# Designing a minibinder against a YybH family protein

The target, a YybH family protein from an unclassified Micromonospora: MKKVAAAISMLALGGMLVGPLRSEPVAAHGKPAGHGGDRVCAKRFTDTVRQRDAAWDARDLDKLMTYYRPDAVEIDPSGAYHEDREAITEHLGMLFQLEFESVFTEQKRIVDGCDTALLVLDSRFTAPAIGLDQHFVTAQTFTYEQGRWRLLLAANTMLPA

The starting binder, 80 residues long: SSEAGREAVRRRRELNRQMEELLDEADESAPEDAPEYAEEYRELVAEYNALRSRGPPSGDEVRAFAKNAFRAIKLINKIQ

The two are predicted to dock like this:
Amino acid sequence: MKKVAAAISMLALGGMLVGPLRSEPVAAHGKPAGHGGDRVCAKRFTDTVRQRDAAWDARDLDKLMTYYRPDAVEIDPSGAYHEDREAITEHLGMLFQLEFESVFTEQKRIVDGCDTALLVLDSRFTAPAIGLDQHFVTAQTFTYEQGRWRLLLAANTMLPA
Amino acid sequence: SSEAGREAVRRRRELNRQMEELLDEADESAPEDAPEYAEEYRELVAEYNALRSRGPPSGDEVRAFAKNAFRAIKLINKIQ
């Protein structure tokens, strides 16, 4: 049986995920084509993004960081590198002390089974106290482990306007 | 005018450098001096912002400004 190149997928089982493929009797553990599992994981991703965004809007740092992996990485809009969840928490903790407004518009979403997901967001960020009123794009990568979607990478690119 | 635009670009780059130098000095200063550093930083930003529309910034200029702005968070938080 051929495995179509397994996306290196971290299939989490705690979230009531469906089993793999139905290829018979040449069955393999390729990327599953099932509707039920993929649809559940995609719905969970949407719920996760909504809940993470609510925590951001509430400036609830403790809740927000529960949506990050311990080994998550952020490249912030200035290009500074934050190497794990602890570093990201410290950075966002400082940011959350400011008055700011952020407006996100989803540009692209990819959910690959119960394995990985990608968001691309257009963002406008305004923080008068530091003189920032800037447009940037944020690409965010998530992985699914143990029934949960958590952020692995947030990479930001500053736009001129 | 293209000369006015080039002058504005040169001035914005200079302001970015002055912001960086100010933040370097503020990082080594006593916390009691933070209000003076924050005031001077805001004056540099105000001049920078007045020049934003006078010529297109390069990617490097935008990144330098953003880097300074994110560095300034710590300074601004000290006076809030």
């Amino acid at each position: 049986m051929k495995k179509v190149a397994a996306a290196i997928s971290m299939l989490a089982l705690g979230g009531m995920l469906v089993g793999p493929l139905r290829s018979e009797p040449v069955a393999a553990h390729g990327k599953p084509a099932g509707h039920g599992g993929d649809r559940v994981c995609a719905k969970r991703f949407t719920d996760t993004v909504r809940q993470r965004d609510a925590a951001w809007d509430a400036r609830d740092l403790d809740k927000l960081m529960t949506y990050y992996r311990p080994d998550a990485v952020e490249i912030d809009p200035s290009g500074a590198y934050h190497e794990d969840r602890e570093a990201i928490t410290e950075h966002l903790g400082m940011l959350f002390q400011l008055e700011f407004e952020s407006v996100f518009t989803e540009q692209k979403r990819i959910v690959d089974g119960c394995d990985t997901a990608l968001l691309v967001l257009d963002s406008r960020f305004t923080a008068p106290a530091i003189g920032l009123d800037q447009h940037f794009v944020t690409a965010q990568t998530f992985t699914y482990e143990q029934g949960r979607w958590r952020l692995l990478l947030a990479a930001n690119t500053m736009l001129p306007a | 005018s293209s000369e006015a635009g080039r002058e504005a670009v040169r001035r914005r780059r200079e302001l970015n450098r002055q912001m960086e130098e100010l933040l370097d000095e503020a990082d080594e200063s006593a916390p009691e001096d933070a209000p003076e550093y924050a005031e001077e930083y805001r004056e540099l930003v105000a001049e920078y912002n007045a020049l934003r529309s006078r010529g297109p910034p390069s990617g490097d200029e935008v990144r330098a400004f953003a880097k300074n702005a994110f560095r300034a968070i710590k300074l601004i938080n000290k006076i809030q």

The site combines a helical patch on the target (H91, M94, L95 and Q97), the stretch from A129 to L132, loop residues P77, S78 and L98, and strand residue M158. The binder lays its third helix across this largely nonpolar surface, presenting V62, F65, A66, A69, F70, I73, I76 and N77.

All structures here are predicted, and every verdict on binding is computed from them rather than measured. Each round mutates the best design so far, called the reference.

## Round 1: F70→M

Q: How would you describe the impact of F70→M on binding?

A: Strongly negative, the prediction says. In the reference, the ring of F70 rests against target P77, S78, H91 and L132. With methionine there, the binder cannot be placed reliably. A flexible, unbranched chain may hold this patch less steadily. F70 stays.

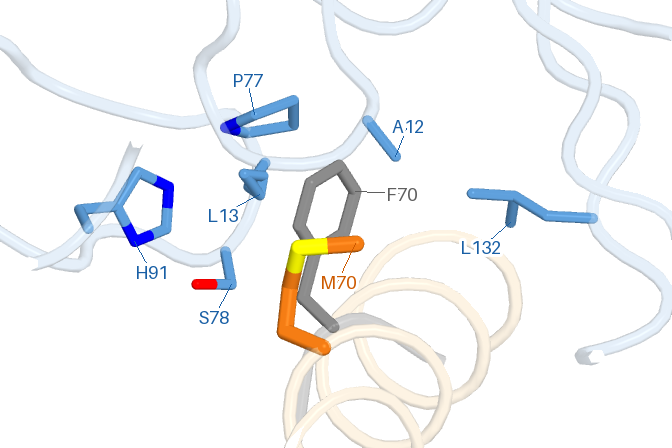
F70→M, with the old side chain gray, the new one orange, and target residues including P77, S78, H91 and L132 blue. Throughout, dashed lines are the polar contacts of just the one model drawn; the discussion ignores those that don't recur across predictions.

## Round 2: R52→L, A69→M and I73→T

Q: Suppose R52→L, A69→M and I73→T were present. Would this be a poorer binder?

A: Yes, it is predicted to be far poorer, with no dependable binding position. In the reference, R52 on helix 2 grazes target G131 and Q134, A69 meets I130 and L132, and I73 nestles among M94, L95, L98 and I130. Polar threonine may suit that greasy patch badly, and methionine may crowd position 69, but the effects cannot be separated. None is kept.

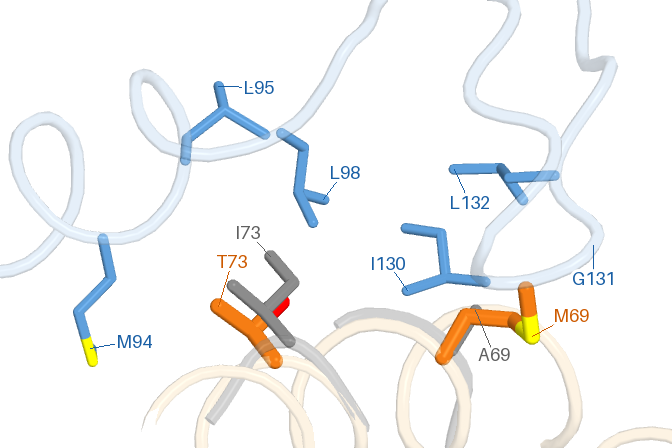
I73→T and A69→M, overlaid on the earlier design's pose, near target M94, L95, L98, I130 and L132.

## Round 3: E36→R, V62→L and N77→L

Q: True or false: compared with the reference, E36→R, V62→L and N77→L change binding very little.

A: False; predicted binding improves. L62 meets target M158, as valine does. L77 keeps the contact with target Q97 but gives up asparagine's hydrogen bond to the M94 backbone. Position 36, on helix 2, has no lasting contact either way. Elsewhere, binder R52 gains a hydrogen bond to the target's D133 backbone, R63 reaches target S78, and F70 reaches D76. No single mutation can be credited, and all three enter the reference.

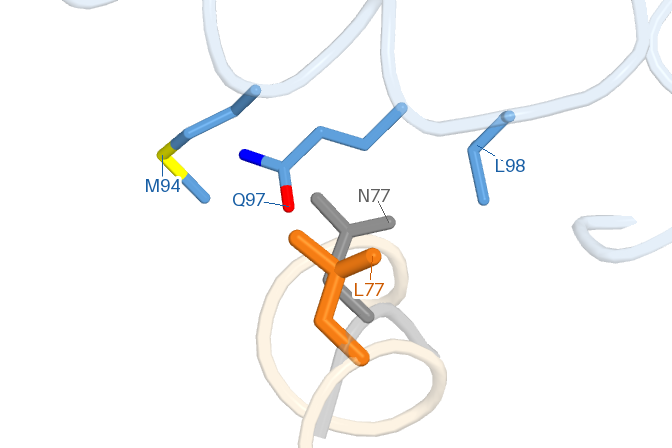
N77→L beside target M94, Q97 and L98.

## Round 4: Y41→L and A66→T

Q: Would the binder bind better or worse after Y41→L and A66→T?

A: Worse, according to the prediction. On helix 2, L41 loses tyrosine's light touch on target I130, and binder A69 loses I130 too. T66 keeps alanine's contact with target S78 and adds P77 and a hydrogen bond to Q134. That bond may not repay the lost nonpolar contact. The reference stands.

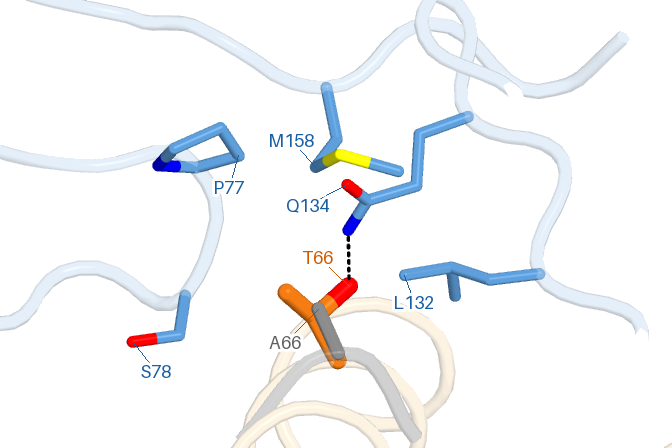
A66→T among target P77, S78, L132, Q134 and M158.

## Round 5: R52→N, R63→T and K67→I

Q: I'm curious: do R52→N, R63→T and K67→I leave the target bound more firmly?

A: No, much less firmly in the model. The shorter N52 loses the hydrogen bond to the target's D133 backbone. Position 63 trades target S78 for M158, while I67 settles against S78, which lysine only brushes. Binder F65 also loses target L132, and F70 loses D76. Arginine's reach at 52 may matter, though it is not tested alone. All three are dropped.

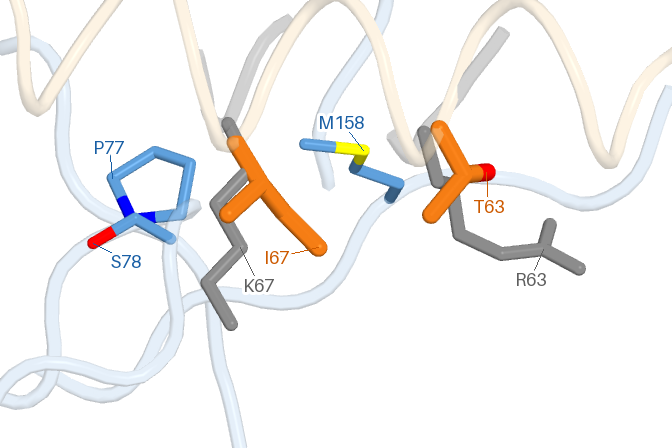
R63→T and K67→I near target P77, S78 and M158, with the old binder overlaid on the new pose.

## Round 6: P56→E and A66→M

Q: In which direction do P56→E and A66→M push binding?

A: Upward, as computed. In the loop before helix 3, E56 meets target P160, where proline has no stable contact. M66 extends beyond alanine's partner, S78, to target P77, L132, Q134 and M158, plausibly because its pliable nonpolar chain fills the space between them. Binder N49 gains a hydrogen bond to the target's G131 backbone, and R52 switches its bond from D133 to Q134, although A69 loses target I130 and F70 loses L132. Both mutations carry forward, their separate shares unknown.

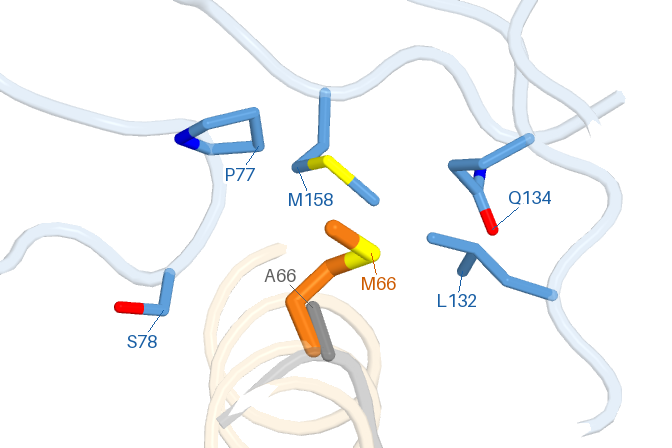
A66→M among target P77, S78, L132, Q134 and M158.

## Round 7: K67→R and Q80→R

Q: How would you describe the impact of K67→R and Q80→R?

A: Most likely negligible, going by the prediction. Position 67 stays positive and still only skims target S78. At the binder's tip, R80 gains just a faint touch on target Q97. Both seem too peripheral to matter here, and neither is kept.

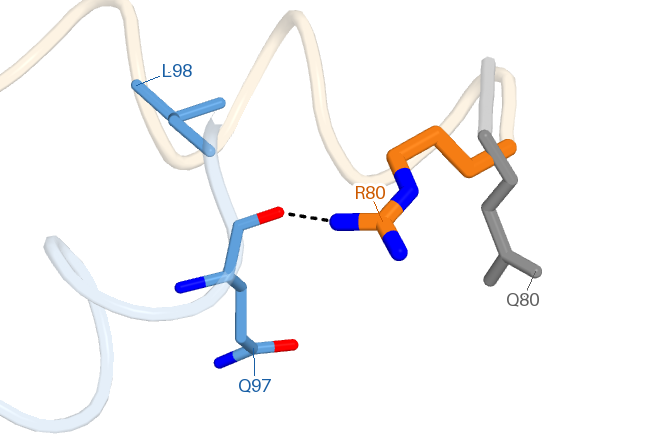
Q80→R near target Q97 and L98.

## Round 8: R13→A, R54→L and I76→V

Q: Suppose R13→A, R54→L and I76→V were present. Would binding be poorer?

A: No, it is expected to be about as good as before. Positions 13, on helix 1, and 54, in a loop, have no persistent target contact before or after. I76 lightly touches target L98, A129 and I130, whereas the smaller V76 rests on A129. Binder Y41 and R42 pick up target I130 and A129, respectively, without evident benefit. The reference is unchanged.

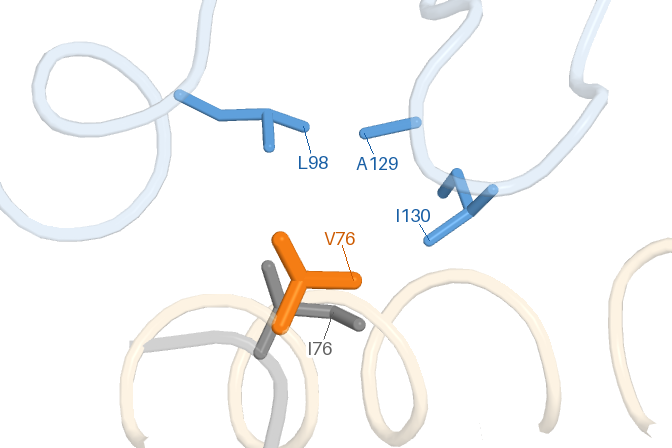
I76→V beside target L98, A129 and I130.

## Round 9: A69→S

Q: True or false: A69→S changes binding very little.

A: True, in the model. Serine sits against target L132 as alanine does, although binder I73 loses target I130. Its small size probably lets the polar hydroxyl fit beside this nonpolar surface. A69 remains.

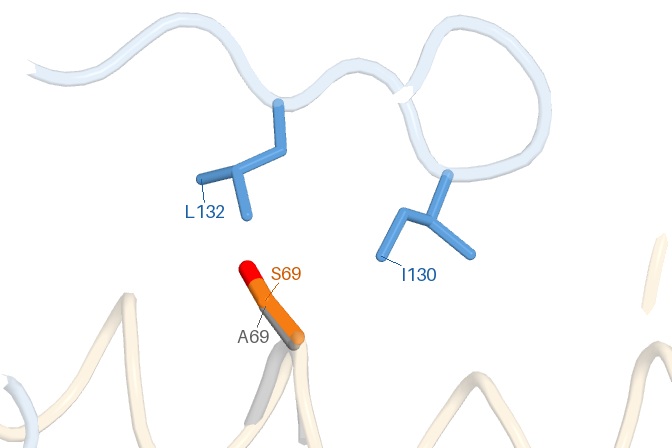
A69→S next to target I130 and L132.

## Round 10: P57→L and M66→A

Q: Would the binder bind better or worse after P57→L and M66→A?

A: Neither; predicted binding is similar. Loop residue L57 touches target P160 more lightly than proline does, and A66 retains only S78 and M158 of methionine's partners. Meanwhile binder L62, A69 and F70 gain target P160, I130 and L132, respectively, which may compensate. Methionine thus appears dispensable in this combination, but the reference keeps P57 and M66.

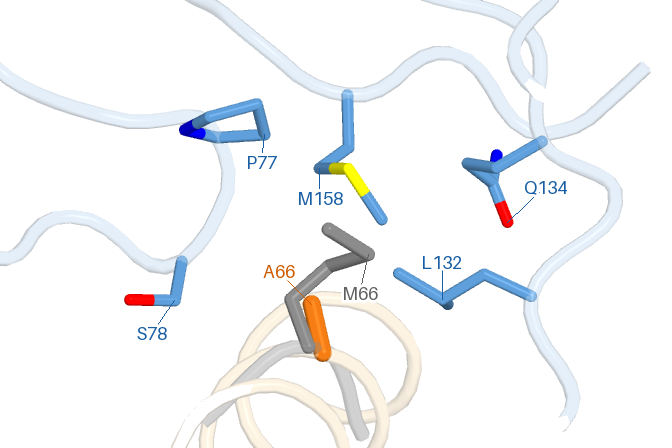
M66→A among target P77, S78, L132, Q134 and M158.

## Round 11: M66→A and L77→E

Q: I'd appreciate your insight: do M66→A and L77→E leave the target bound more firmly?

A: No, the computed hold is far weaker. A66 keeps only target S78, and binder R52 shifts its hydrogen bond from target Q134 to the D133 backbone. E77 still meets target Q97 but brings a charge close to nonpolar L98. Since M66→A is tolerated in the previous round, glutamate is the likelier cause, though it is never tried alone. Neither mutation is kept.

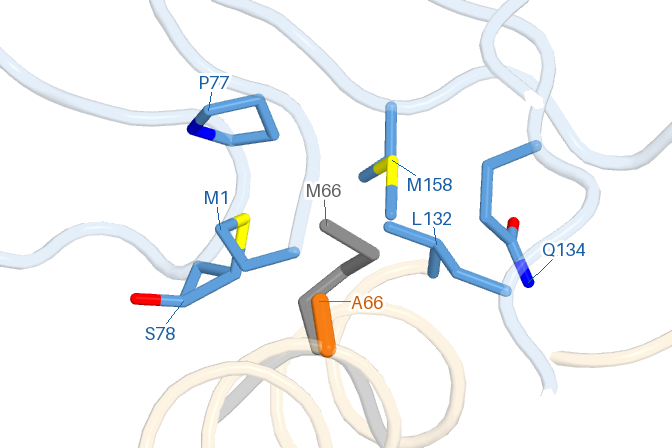
M66→A with target residues including P77, S78, L132, Q134 and M158.

## Round 12: M19→I

Q: In which direction does M19→I push binding?

A: Upward, by prediction. Position 19, on helix 1, has no sustained target contact with either side chain, so direct contacts do not explain the gain. Elsewhere, binder Y41 now leans on target I130 and hydrogen-bonds to its backbone, and A69 regains I130. Isoleucine may adjust how the binder's helices sit together. I19 joins the reference.

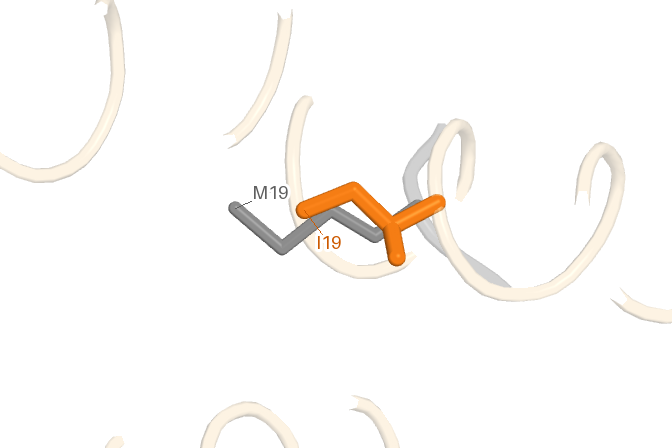
M19→I, with no target residue near enough to be drawn.

## Round 13: F70→L and I76→V

Q: How would you describe the impact of F70→L and I76→V?

A: Negligible, as modelled. F70 spans target D76, P77, S78, H91 and L132, while L70 keeps only H91. V76 preserves the contacts with target A129 and I130, and binder R52 adds a hydrogen bond to the D133 backbone. The ring is apparently not essential here. The contrast with methionine in round 1 may reflect leucine's branched shape or the broader interface now around it. The reference stays as it is.

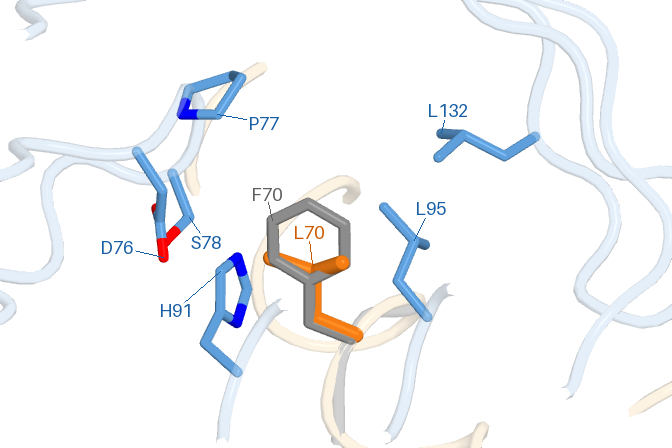
F70→L among target D76, P77, S78, H91, L95 and L132.

## Round 14: R63→Q, M66→V and A69→F

Q: Suppose R63→Q, M66→V and A69→F were present. Would this be a poorer binder?

A: Yes, a far poorer one in the prediction. Q63 still meets target S78, and V66 keeps methionine's partners except L132. F69 reaches beyond target I130 and L132 to L98 and F125. However, the hydrogen bonds from binder Y41 to target I130 and from R52 to Q134 disappear. The bulky ring may wedge helix 2 away, although the other mutations could contribute. All are discarded.

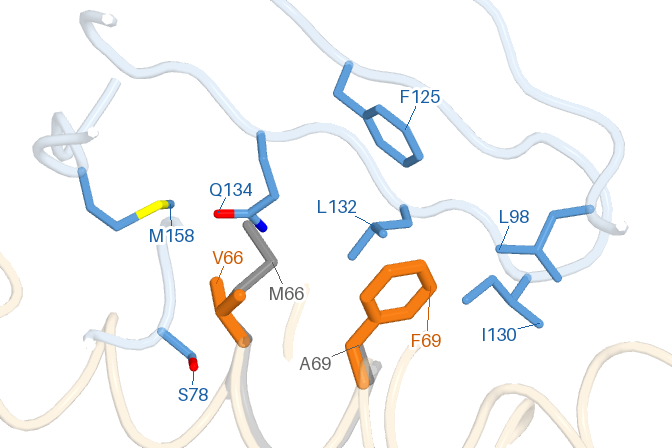
M66→V and A69→F near target S78, L98, F125, I130, L132, Q134 and M158.

## Round 15: I76→V

Q: True or false: on its own, I76→V changes binding very little.

A: True, as computed. Valine is one carbon smaller but still branched and nonpolar, and it covers the same target residues, A129 and I130. Binder F70 loses target L132 at no apparent cost. I76 remains.

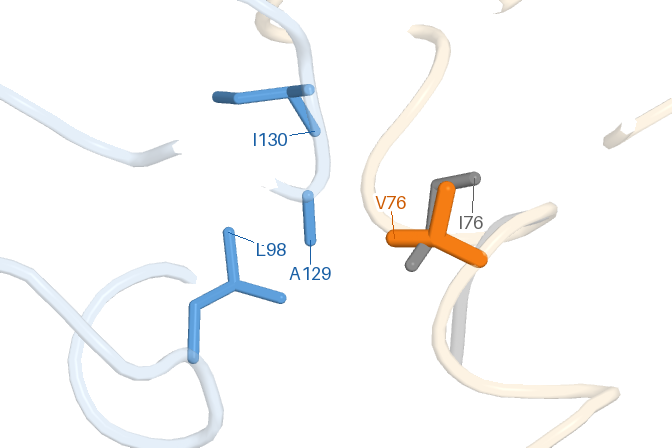
I76→V next to target L98, A129 and I130.

## Round 16: Q80→L

Q: Would the binder bind better or worse after Q80→L?

A: Neither; it is expected to be similar. Q80 brushes target Q97, L98 and A129, and L80 only grazes Q97 and L98. The chain end probably buries too little surface for a nonpolar side chain to help. Q80 stays.

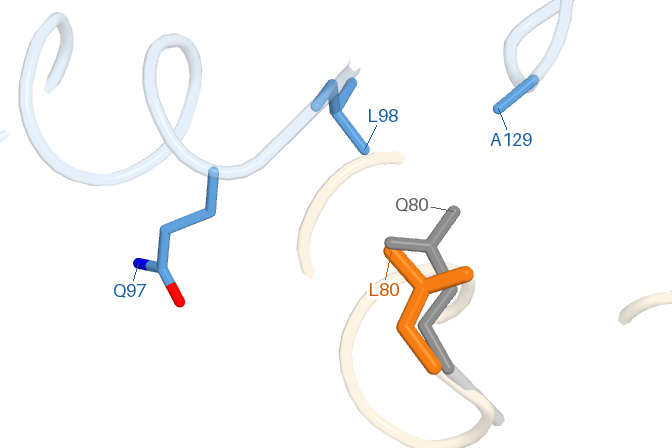
Q80→L near target Q97, L98 and A129.

## The final design

The best design is the reference from round 12: SSEAGREAVRRRRELNRQIEELLDEADESAPEDAPRYAEEYRELVAEYNALRSRGEPSGDELRAFMKNAFRAIKLILKIQ

It carries M19→I, E36→R, P56→E, V62→L, A66→M and N77→L. It is predicted to bind far better than the start, and its interface is modelled with confidence.

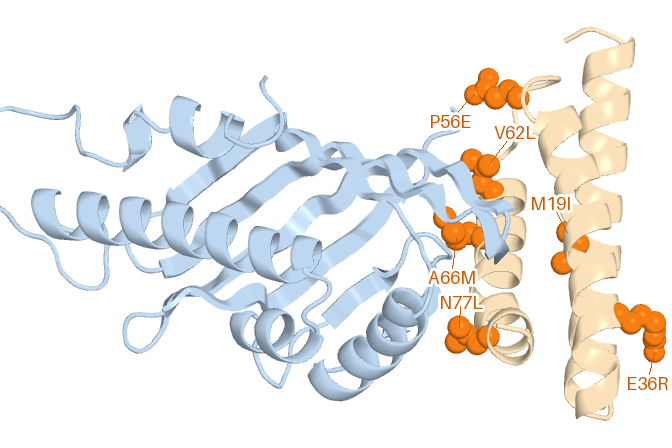
The final complex, with the target pale blue, the binder pale orange, and side chains that differ from the start as orange spheres.

## What this target wants from a binder

The predictions favor a mostly nonpolar face on helix 3. Binder L62 covers target M158, F65 covers L132, I73 sits among M94, L95, L98 and I130, and L77 lies against Q97 and L98. Methionine at 66 bridges the target's P77–S78 loop and its strands, though alanine can suffice. Position 69 appears to need a small residue, alanine or serine. Position 70 accepts phenylalanine or, in the final design, leucine, and 76 accepts isoleucine or valine.

On helix 2, the predictions favor hydrogen-bond donors: Y41 and N49 for the target's I130 and G131 backbones, and R52 for Q134. Isoleucine at 19 seems to help indirectly.

They disfavor methionine at 70, at least in the starting design. Judging only from combined mutations, they also argue against bulk at 69, threonine at 73, glutamate at 77, threonine or valine at 66, and shorter side chains at 41 or 52.